# An antibody interface on 7,8-dihydroneopterin aldolase

The surface this antibody Fv covers on 7,8-dihydroneopterin aldolase from Sphingobacteriaceae has two main parts: a helix with exposed nonpolar side chains and a glutamate, and a loop that runs from valine and proline into two lysines. Every structure and binding outcome here is computed, and nothing has been measured.

Target sequence: MGSFKQKIALTNARFFAFHGYYPEEQILGNEFFVDISCTLTDFIKTDDTLTDTLNYESLYKVAKDEMAVPKKLLETVVGNILQRIQRDFPAIDEIDVTLKKNNPPFGGDITQATVSLHWKKDDSRHK

Starting design: VH: QVQLVQSGAEVKKPGSSVKVSCKASGYDIEEYLISWVRQAPGQGLEYLGIILVSKNRTNYNEKFKGRVTITADKSTSTAYMELSSLRSEDTAVYYCARMLYRGEDDEGGFDVWGQGTMVTVSS VL: DVVMTQSPLSLPVTLGQPASISCRSSQSVVDDDGVILLYWFQQRPGQSPRRLIYEASNRASGVPDRFSGSGSGTDFTLKISRVEAEDVGVYYCMQSLYRPITFGQGTKLEIK

Co-folded model of the target and the binder:
């Protein structure tokens, strides 16, 4: 009667990157942290081998590639990460992406700015 | 008359440090960035790093792995570049250059350059 | 790092004839707003670099109209419609979209 959910996550992956709306941000750069969480329903892995499926190294590569290309809006970066995971790993049912920017340029009272995006596969069928 | 005037030529031994100055005149250095670029004899141009003077924020070329330090003194309108642990490969002319990047209408790039400072590293 | 590749590296030209210098970047240097962060500099013998072209195609103040820039994405060209003796020097392209800022190898223009 039960089902299993597997969660594979990358937590606080650190990047020094050049995203930002203000021009000096794309010149000087900022410290960022990326969280990615993916959920697969009814997936059961019973052997001790790496498969062709999703793993945290795959998530890191997505984050690394998207963090390497400067964007003005953090929402764009988060959206691009999420869309690439959707495209490359179609078995995933749920994705959470969070991008955290340290020391945003509008003062020392704010130590971190955060953008998150959540996606869940549509399951609208019911009887 | 926007102008960047650099300190004079230097001869240094391997393992020492050099500090080159770049005095700005004709504009407010707090409104622009100052970058440092070097050119080894017979070679091309190489970016070292940049400073936003108003916020004392820097970005460095990772190639130099913490050997370069860029600072500025607002009261004297002077930027500095210090390169430590000098090697013979660091023999080059060192330029400071102003970067125009304020808002959407900026022309960008390095619009004003200093005259260059020759640094020779030899034993 | 974004690699900027210039061609040719040595360019002998007869006075009064046109000259053309190519610059190719290893990835696009166009930002999200369509601004092309590609620049051309001239370095005359014994002098500091001088900005000629900003944003791929705009002449900097004081640059003669015989200089023109074109291109987008990864492929760029600097043209001199009629080479004069004062044009002798080395020409560099530069991108400023990605860090570190990178320059092409330079193209040495000589009068033959």
């Amino acid at each position: 009667m039960g089902s299993f959910k597997q969660k594979i996550a990358l937590t606080n992956a650190r990047f020094f990157a050049f995203h930002g709306y203000y021009p000096e941000e794309q010149i000087l750069g900022n410290e960022f942290f990326v969280d990615i969480s993916c959920t697969l329903t009814d997936f059961i892995k019973t052997d001790d081998t790496l498969t062709d499926t999703l793993n945290y190294e795959s998530l890191y590569k997505v984050a690394k590639d998207e963090m390497a290309v400067p964007k003005k809006l953090l929402e764009t970066v988060v959206g691009n990460i999420l869309q690439r995971i959707q495209r490359d790993f179609p078995a995933i049912d749920e994705i959470d992406v969070t991008l955290k920017k340290n020391n945003p340029p509008f003062g020392g009272d704010i130590t971190q700015a955060t953008v998150s995006l959540h996606w869940k596969k549509d399951d609208s069928r019911h009887k | 008359q926007v102008q960047l005037v650099q300190s004079g030529a230097e001869v240094k031994k391997p393992g020492s440090s050099v500090k080159v100055s770049c005095k700005a005149s004709g504009y407010d250095i707090e409104e622009y960035l100052i970058s440092w670029v070097r050119q080894a004899p017979g070679q091309g141009l190489e970016y070292l790093g940049i400073i936003l003077v108003s916020k004392n924020r820097t970005n460095y070329n990772e190639k130099f792995k913490g050997r370069v330090t860029i600072t500025a003194d607002k009261s004297t309108s002077t930027a500095y570049m210090e390169l430590s642990s000098l090697r013979s490969e660091d023999t080059a002319v060192y330029y400071c250059a102003r970067m125009l990047y304020r808002g959407e209408d900026d022309e960008g790039g390095f619009d004003v350059w200093g005259q260059g400072t020759m640094v020779t590293v030899s034993s | 790092d974004v690699v900027m590749t210039q061609s040719p590296l040595s360019l002998p030209v007869t006075l009064g004839q046109p000259a053309s210098i190519s610059c190719r970047s290893s990835q696009s240097v166009v930002d999200d707003d369509g601004v092309i962060l590609l620049y051309w500099f001239q370095q005359r013998p014994g002098q500091s670099p001088r900005r000629l072209i900003y944003e791929a195609s705009n002449r900097a103040s004081g640059v003669p109209d015989r200089f023109s820039g074109s291109g987008s994405g990864t492929d760029f060209t600097l043209k001199i419609s009629r080479v004069e003796a004062e044009d002798v020097g080395v020409y560099y392209c530069m991108q400023s979209l990605y860090r570190p800022i990178t320059f092409g190898q330079g193209t040495k223009l000589e009068i033959k």

HC and LC mark the antibody's heavy and light chains, each numbered sequentially, and residues with no chain label belong to the target. At the start, the heavy chain's binding loops (CDRs) gather around helix residues Pro23, Glu24, Ile27 and Leu28. The light chain meets Pro70, Lys71 and Lys72, and also reaches Phe18 and Ile27. Each variant is made from the reference, the best design so far, and compared with it.

## The heavy chain and the target helix

What does methionine in place of HC Thr58, in CDR-H2, do? It is predicted to be harmless, with no real gain, and the reference stays. Both side chains only graze Leu28, so the extra length appears to go unused.

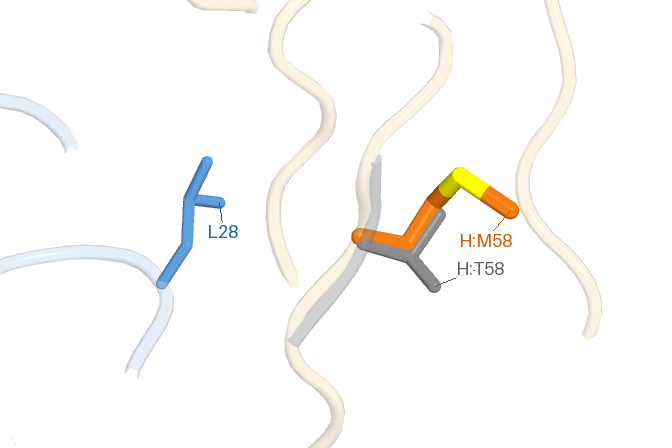
Methionine (orange) in place of HC Thr58 (gray), with target Leu28 (blue). Throughout, dashed lines are the polar contacts of just the one model drawn; only those that persist from model to model count as bonds in the text.

How does threonine in place of HC Leu52, in the same loop, fare? Predicted affinity is lower. Leucine rests against Glu24 and Leu28, and the shorter, more polar threonine probably covers them less well, though the variant cannot be placed reliably on the target.

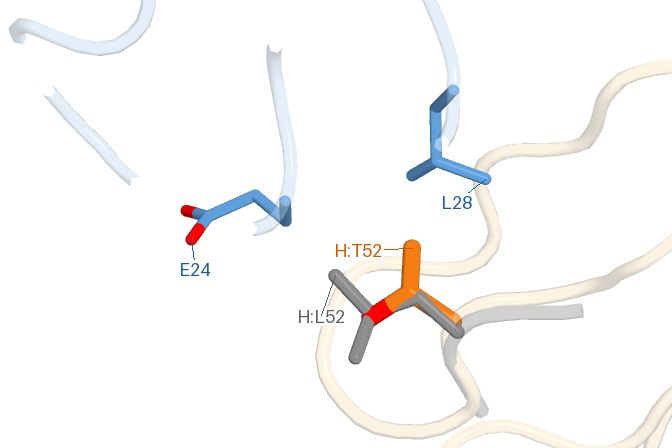
Threonine in place of HC Leu52, with target Glu24 and Leu28.

What about proline in place of HC Tyr101, in CDR-H3? It scores level with the reference and is not kept. Tyrosine lies against Pro23, whereas proline just brushes Pro23 and Ile27, which suggests that the aromatic ring contributes little here.

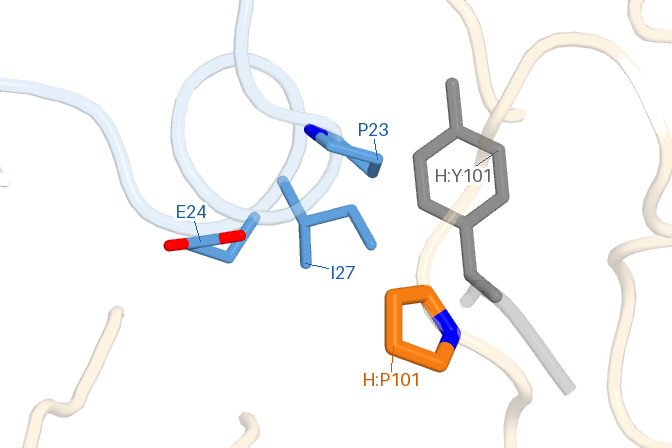
Proline in place of HC Tyr101, with target Pro23, Glu24 and Ile27.

What follows from arginine in place of HC Leu33, asparagine in place of HC Leu52 and leucine in place of LC Asp32? The variant comes out behind in the prediction. In the reference, the two leucines cover Ile27, Glu24 and Leu28, while the CDR-L1 aspartate forms a salt bridge with Lys71. Polar groups on a greasy patch or the missing charge could each hurt, but the new arrangement is uncertain.

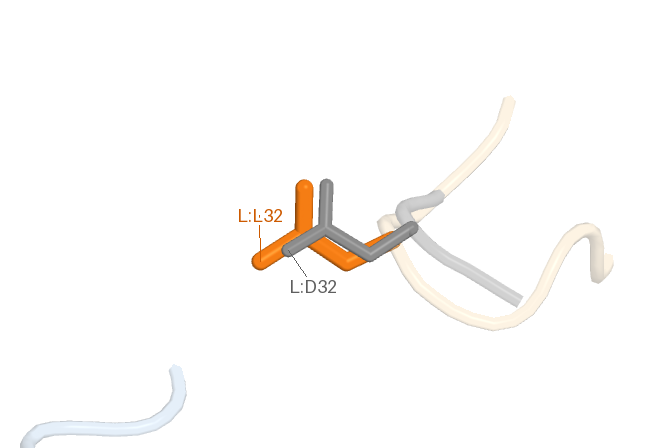
Leucine in place of LC Asp32, with the old binder laid onto the new pose and no target residue near enough to draw.

And isoleucine in place of HC Leu52, arginine in place of HC Tyr101 and phenylalanine in place of HC Gly103? Together they are predicted to diminish binding. The original leucine meets Glu24 and Leu28, the tyrosine meets Pro23, and the glycine skims that proline. Altered branching, charge or bulk may disturb the fit, but no dependable model shows which.

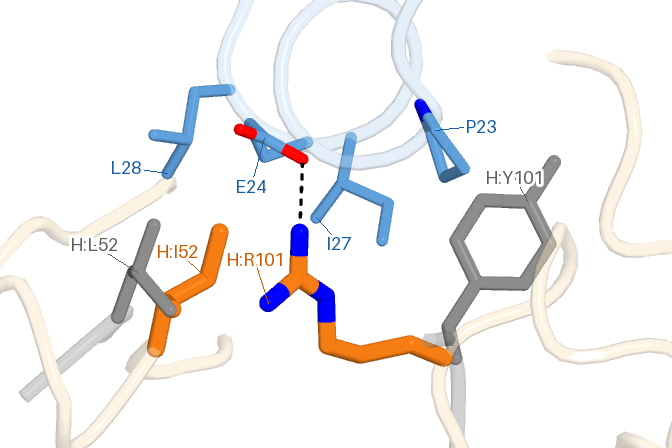
Isoleucine in place of HC Leu52 and arginine in place of HC Tyr101, with target Pro23, Glu24, Ile27 and Leu28.

## Both chains around Ile27 and Leu28

What happens with glutamine in place of LC Arg99, in CDR-L3? Predicted affinity is much higher, and this variant becomes the reference. Both residues sit against Phe18 and Ile27 and hydrogen-bond to the Ile27 backbone, so the contacts do not explain the gain. One possibility is that a smaller, neutral side chain is easier to bury beside nonpolar groups.

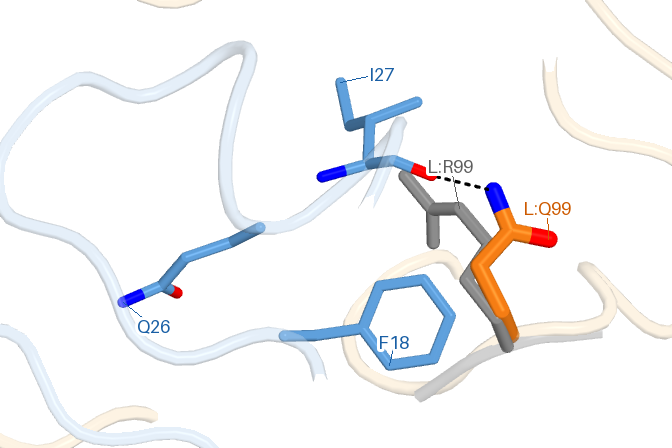
Glutamine in place of LC Arg99, with target Phe18, Gln26 and Ile27.

How do arginine in place of HC Asn59, valine in place of HC Met99 and asparagine in place of HC Arg102 work together? They score far below the reference. HC Asn59 touches Leu28 and hydrogen-bonds to its backbone, while the CDR-H3 methionine and arginine lean on Ile27 and Pro23 respectively. Three helix contacts are thus at stake, and with the variant's position unresolved, none can be singled out.

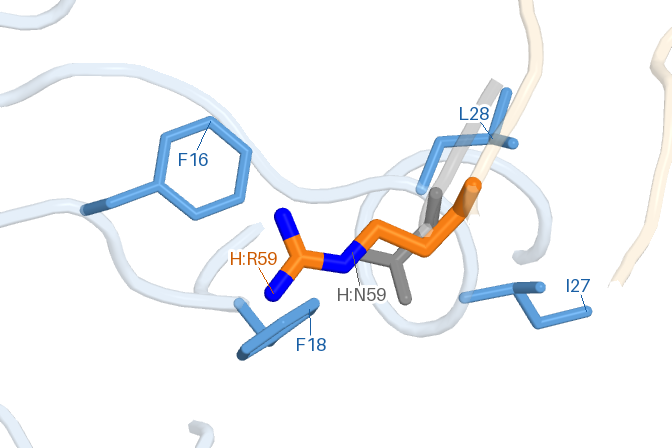
Arginine in place of HC Asn59, with target Phe16, Phe18, Ile27 and Leu28.

What comes of valine in place of HC Leu33, histidine in place of HC Tyr101 and tyrosine in place of LC Asp33? The set is predicted to be very harmful. In this reference, the leucine lightly touches Ile27 and Leu28, HC Tyr101 hydrogen-bonds to Glu24, and the aspartate forms a salt bridge with Lys72. Disrupting those polar links might matter, but the variant's own contacts cannot be modelled with confidence.

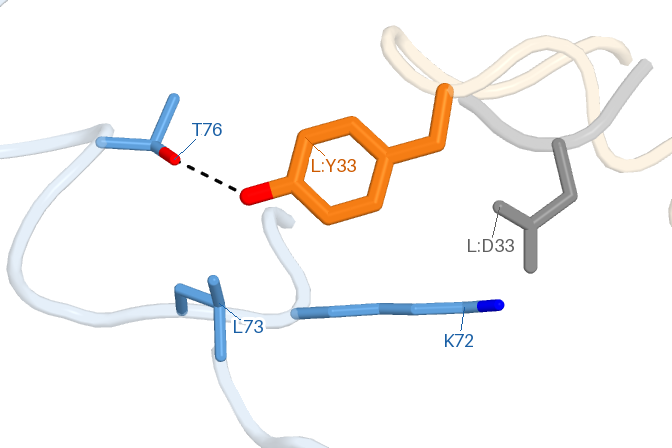
Tyrosine in place of LC Asp33, with target Lys72, Leu73 and Thr76.

## The Pro70 loop and the interface rim

What is the effect of phenylalanine in place of LC Leu97, in CDR-L3? It is predicted to boost binding and is carried forward. Leucine hardly reaches Pro70, whereas the ring settles against both Val69 and Pro70. Broader coverage of this nonpolar stretch is the likely reason.

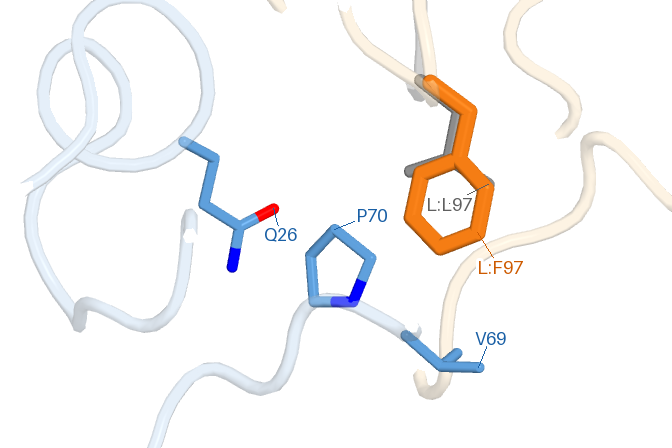
Phenylalanine in place of LC Leu97, with target Gln26, Val69 and Pro70.

How about asparagine in place of HC Gly103, in CDR-H3? Predicted affinity is essentially unchanged, so glycine stays. Glycine only skims Pro23 and asparagine finds no lasting partner, as might be expected at the rim.

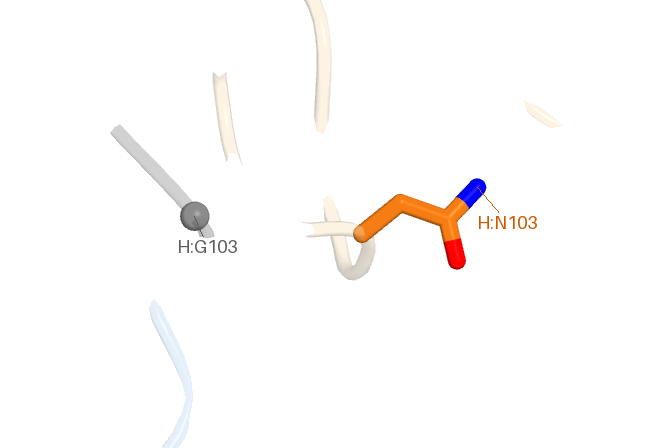
Asparagine in place of HC Gly103, with the old binder laid onto the new pose and no target residue near enough to draw.

Where do leucine in place of HC Ile29, leucine in place of LC Phe97 and phenylalanine in place of LC Tyr98 lead? This variant scores below the reference. Neither residue at HC position 29 steadily touches the target. LC Leu97 only brushes Gln26 and Pro70, although LC Phe98 adds Val69 to the tyrosine's Pro70 contact. Losing the ring at LC position 97 is the likeliest cause, given its effect alone.

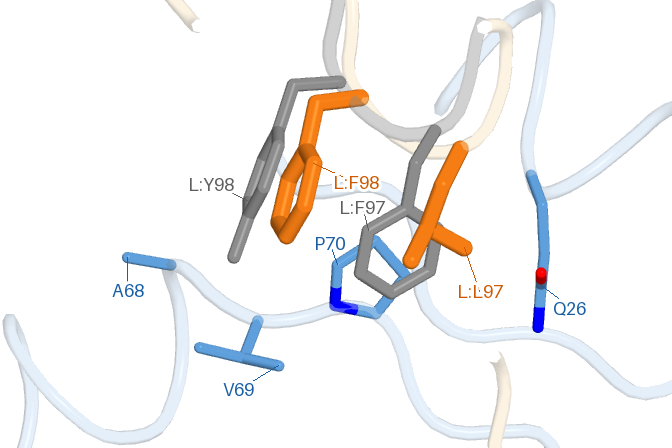
Phenylalanine in place of LC Tyr98 and leucine in place of LC Phe97, with target Gln26, Ala68, Val69 and Pro70.

## The helix, Phe18 and the lysines

What does glutamate in place of HC Asn59, in CDR-H2, bring? The prediction is about even, and asparagine is retained. Glutamate gives up the hydrogen bond to the Leu28 backbone but lies against Phe18 as well as Leu28, perhaps offsetting the loss.

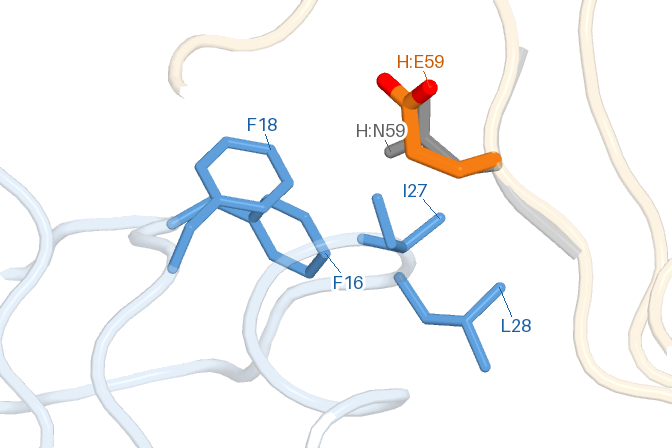
Glutamate in place of HC Asn59, with target Phe16, Phe18, Ile27 and Leu28.

What results from phenylalanine in place of HC Met99, valine in place of HC Tyr101 and tyrosine in place of LC Asp33? The variant comes out ahead in the prediction, and all three substitutions enter the reference. Phenylalanine presses on Ile27, which methionine by now only grazes. Valine meets Pro23 where the outgoing tyrosine meets Glu24, and LC Tyr33 lies along Lys72 without the salt bridge. Better nonpolar coverage may be responsible, but no single substitution can be credited.

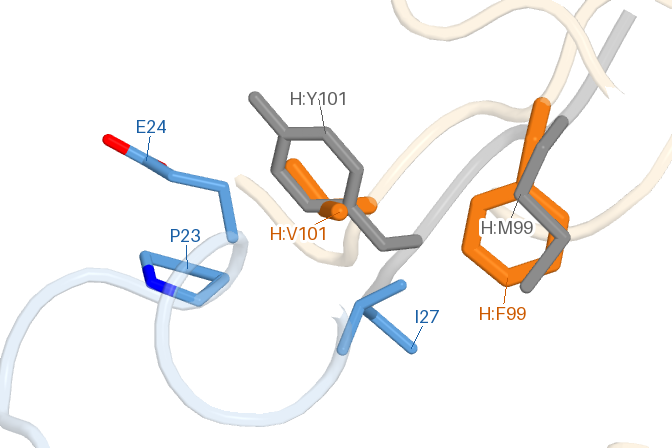
Valine in place of HC Tyr101 and phenylalanine in place of HC Met99, with target Pro23, Glu24 and Ile27.

How does arginine in place of LC Gln99 behave in this setting? Predicted affinity is much lower. Arginine keeps the Phe18 contact and the backbone hydrogen bond, and both it and HC Val101 gain contact with Ile27, while HC Leu33 loses Leu28. These shifts hardly explain so large a drop, which again suggests that arginine's charge or size suits the site poorly.

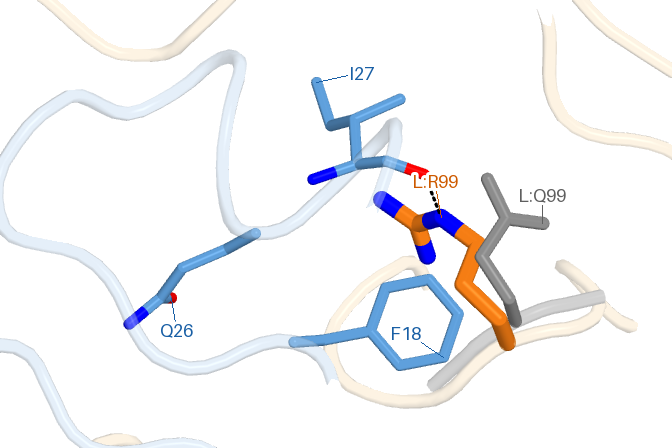
Arginine in place of LC Gln99, with target Phe18, Gln26 and Ile27.

What of lysine in place of HC Leu52, glutamate in place of LC Asp31 and tyrosine in place of LC Gln99? They are predicted to diminish binding sharply. The lysine still touches Leu28, it and HC Lys55 form salt bridges with Glu24, and LC Asp32 gains one with Lys71. HC Val101 also reaches Glu24, and LC position 31 remains at the fringe of Lys72. Tyrosine keeps Phe18 but loses the hydrogen bond to the Ile27 backbone. The added charge pairs apparently cannot make up for what is given away.

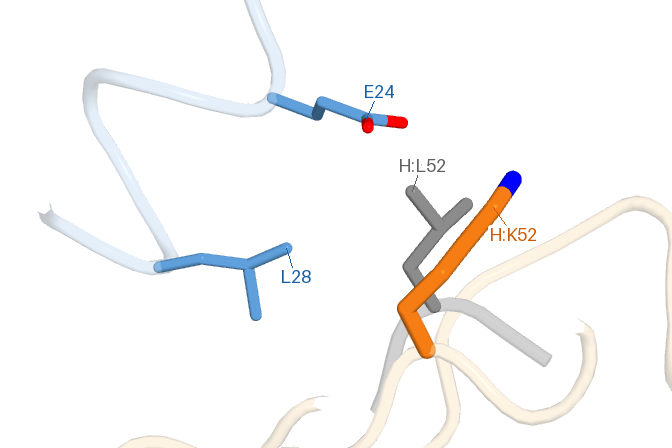
Lysine in place of HC Leu52, with target Glu24 and Leu28.

## Nonpolar surfaces of the loop and helix

What does phenylalanine in place of LC Tyr98 do alone? It is predicted to be harmless, and the reference stands. Both rings rest on Pro70, and phenylalanine also reaches Val69. The hydroxyl seems dispensable, which supports tracing the earlier loss with this substitution to LC Leu97.

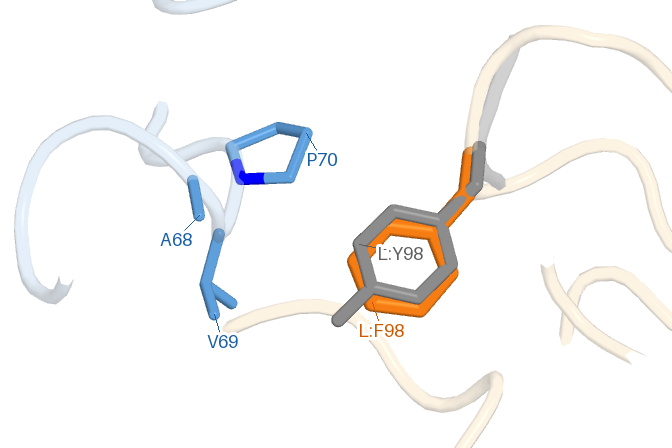
Phenylalanine in place of LC Tyr98, with target Ala68, Val69 and Pro70.

How do phenylalanine in place of HC Leu33, glycine in place of HC Asn56 and aspartate in place of LC Tyr33 compare? They score about the same as the reference and are not adopted. The CDR-H1 ring spreads from Leu28 onto Glu24 and Ile27, aspartate restores the Lys72 salt bridge, and HC position 56 has no steady contact either way. More contacts need not mean higher predicted affinity.

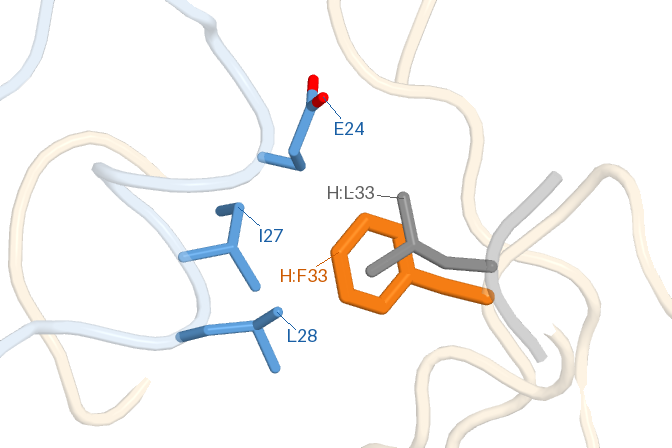
Phenylalanine in place of HC Leu33, with target Glu24, Ile27 and Leu28.

## The whole interface

The best design carries HC Phe99 and HC Val101 with LC Tyr33, LC Phe97 and LC Gln99. It scores far above the start, and its interface is confidently modelled.

Final design: VH: QVQLVQSGAEVKKPGSSVKVSCKASGYDIEEYLISWVRQAPGQGLEYLGIILVSKNRTNYNEKFKGRVTITADKSTSTAYMELSSLRSEDTAVYYCARFLVRGEDDEGGFDVWGQGTMVTVSS VL: DVVMTQSPLSLPVTLGQPASISCRSSQSVVDDYGVILLYWFQQRPGQSPRRLIYEASNRASGVPDRFSGSGSGTDFTLKISRVEAEDVGVYYCMQSFYQPITFGQGTKLEIK

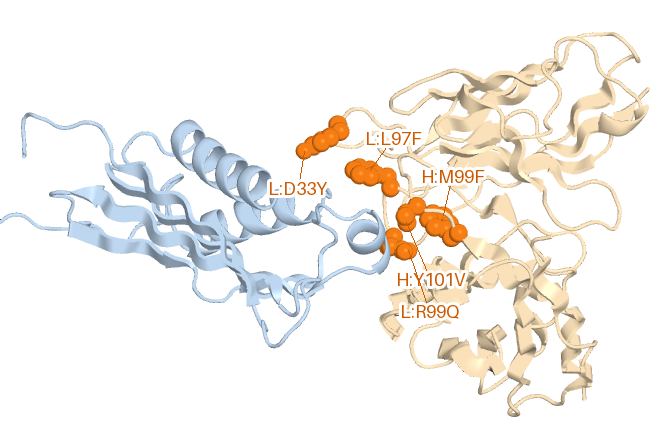
The final complex, with the target pale blue, the binder pale orange and the side chains that differ from the start as orange spheres.

The predictions most clearly favor two CDR-L3 residues: neutral LC Gln99, beside Phe18 and hydrogen-bonded to the Ile27 backbone, and aromatic LC Phe97, over Val69 and Pro70. On the helix they favor nonpolar cover, supplied by HC Leu33, HC Ile50, HC Leu52, HC Phe99 and HC Val101, while HC Arg57 and HC Asn59 hydrogen-bond to the backbone of Gly29 and Leu28. There is room for glutamate at HC position 59, for either tested ring at LC position 98 and, depending on accompanying substitutions, for aspartate or tyrosine beside Lys72.

The predictions disfavor arginine at LC position 99, leucine at LC position 97 and threonine at HC position 52, where every variant lacking leucine falls behind. Overall, they favor covering nonpolar surface and keeping the glutamine over adding salt bridges.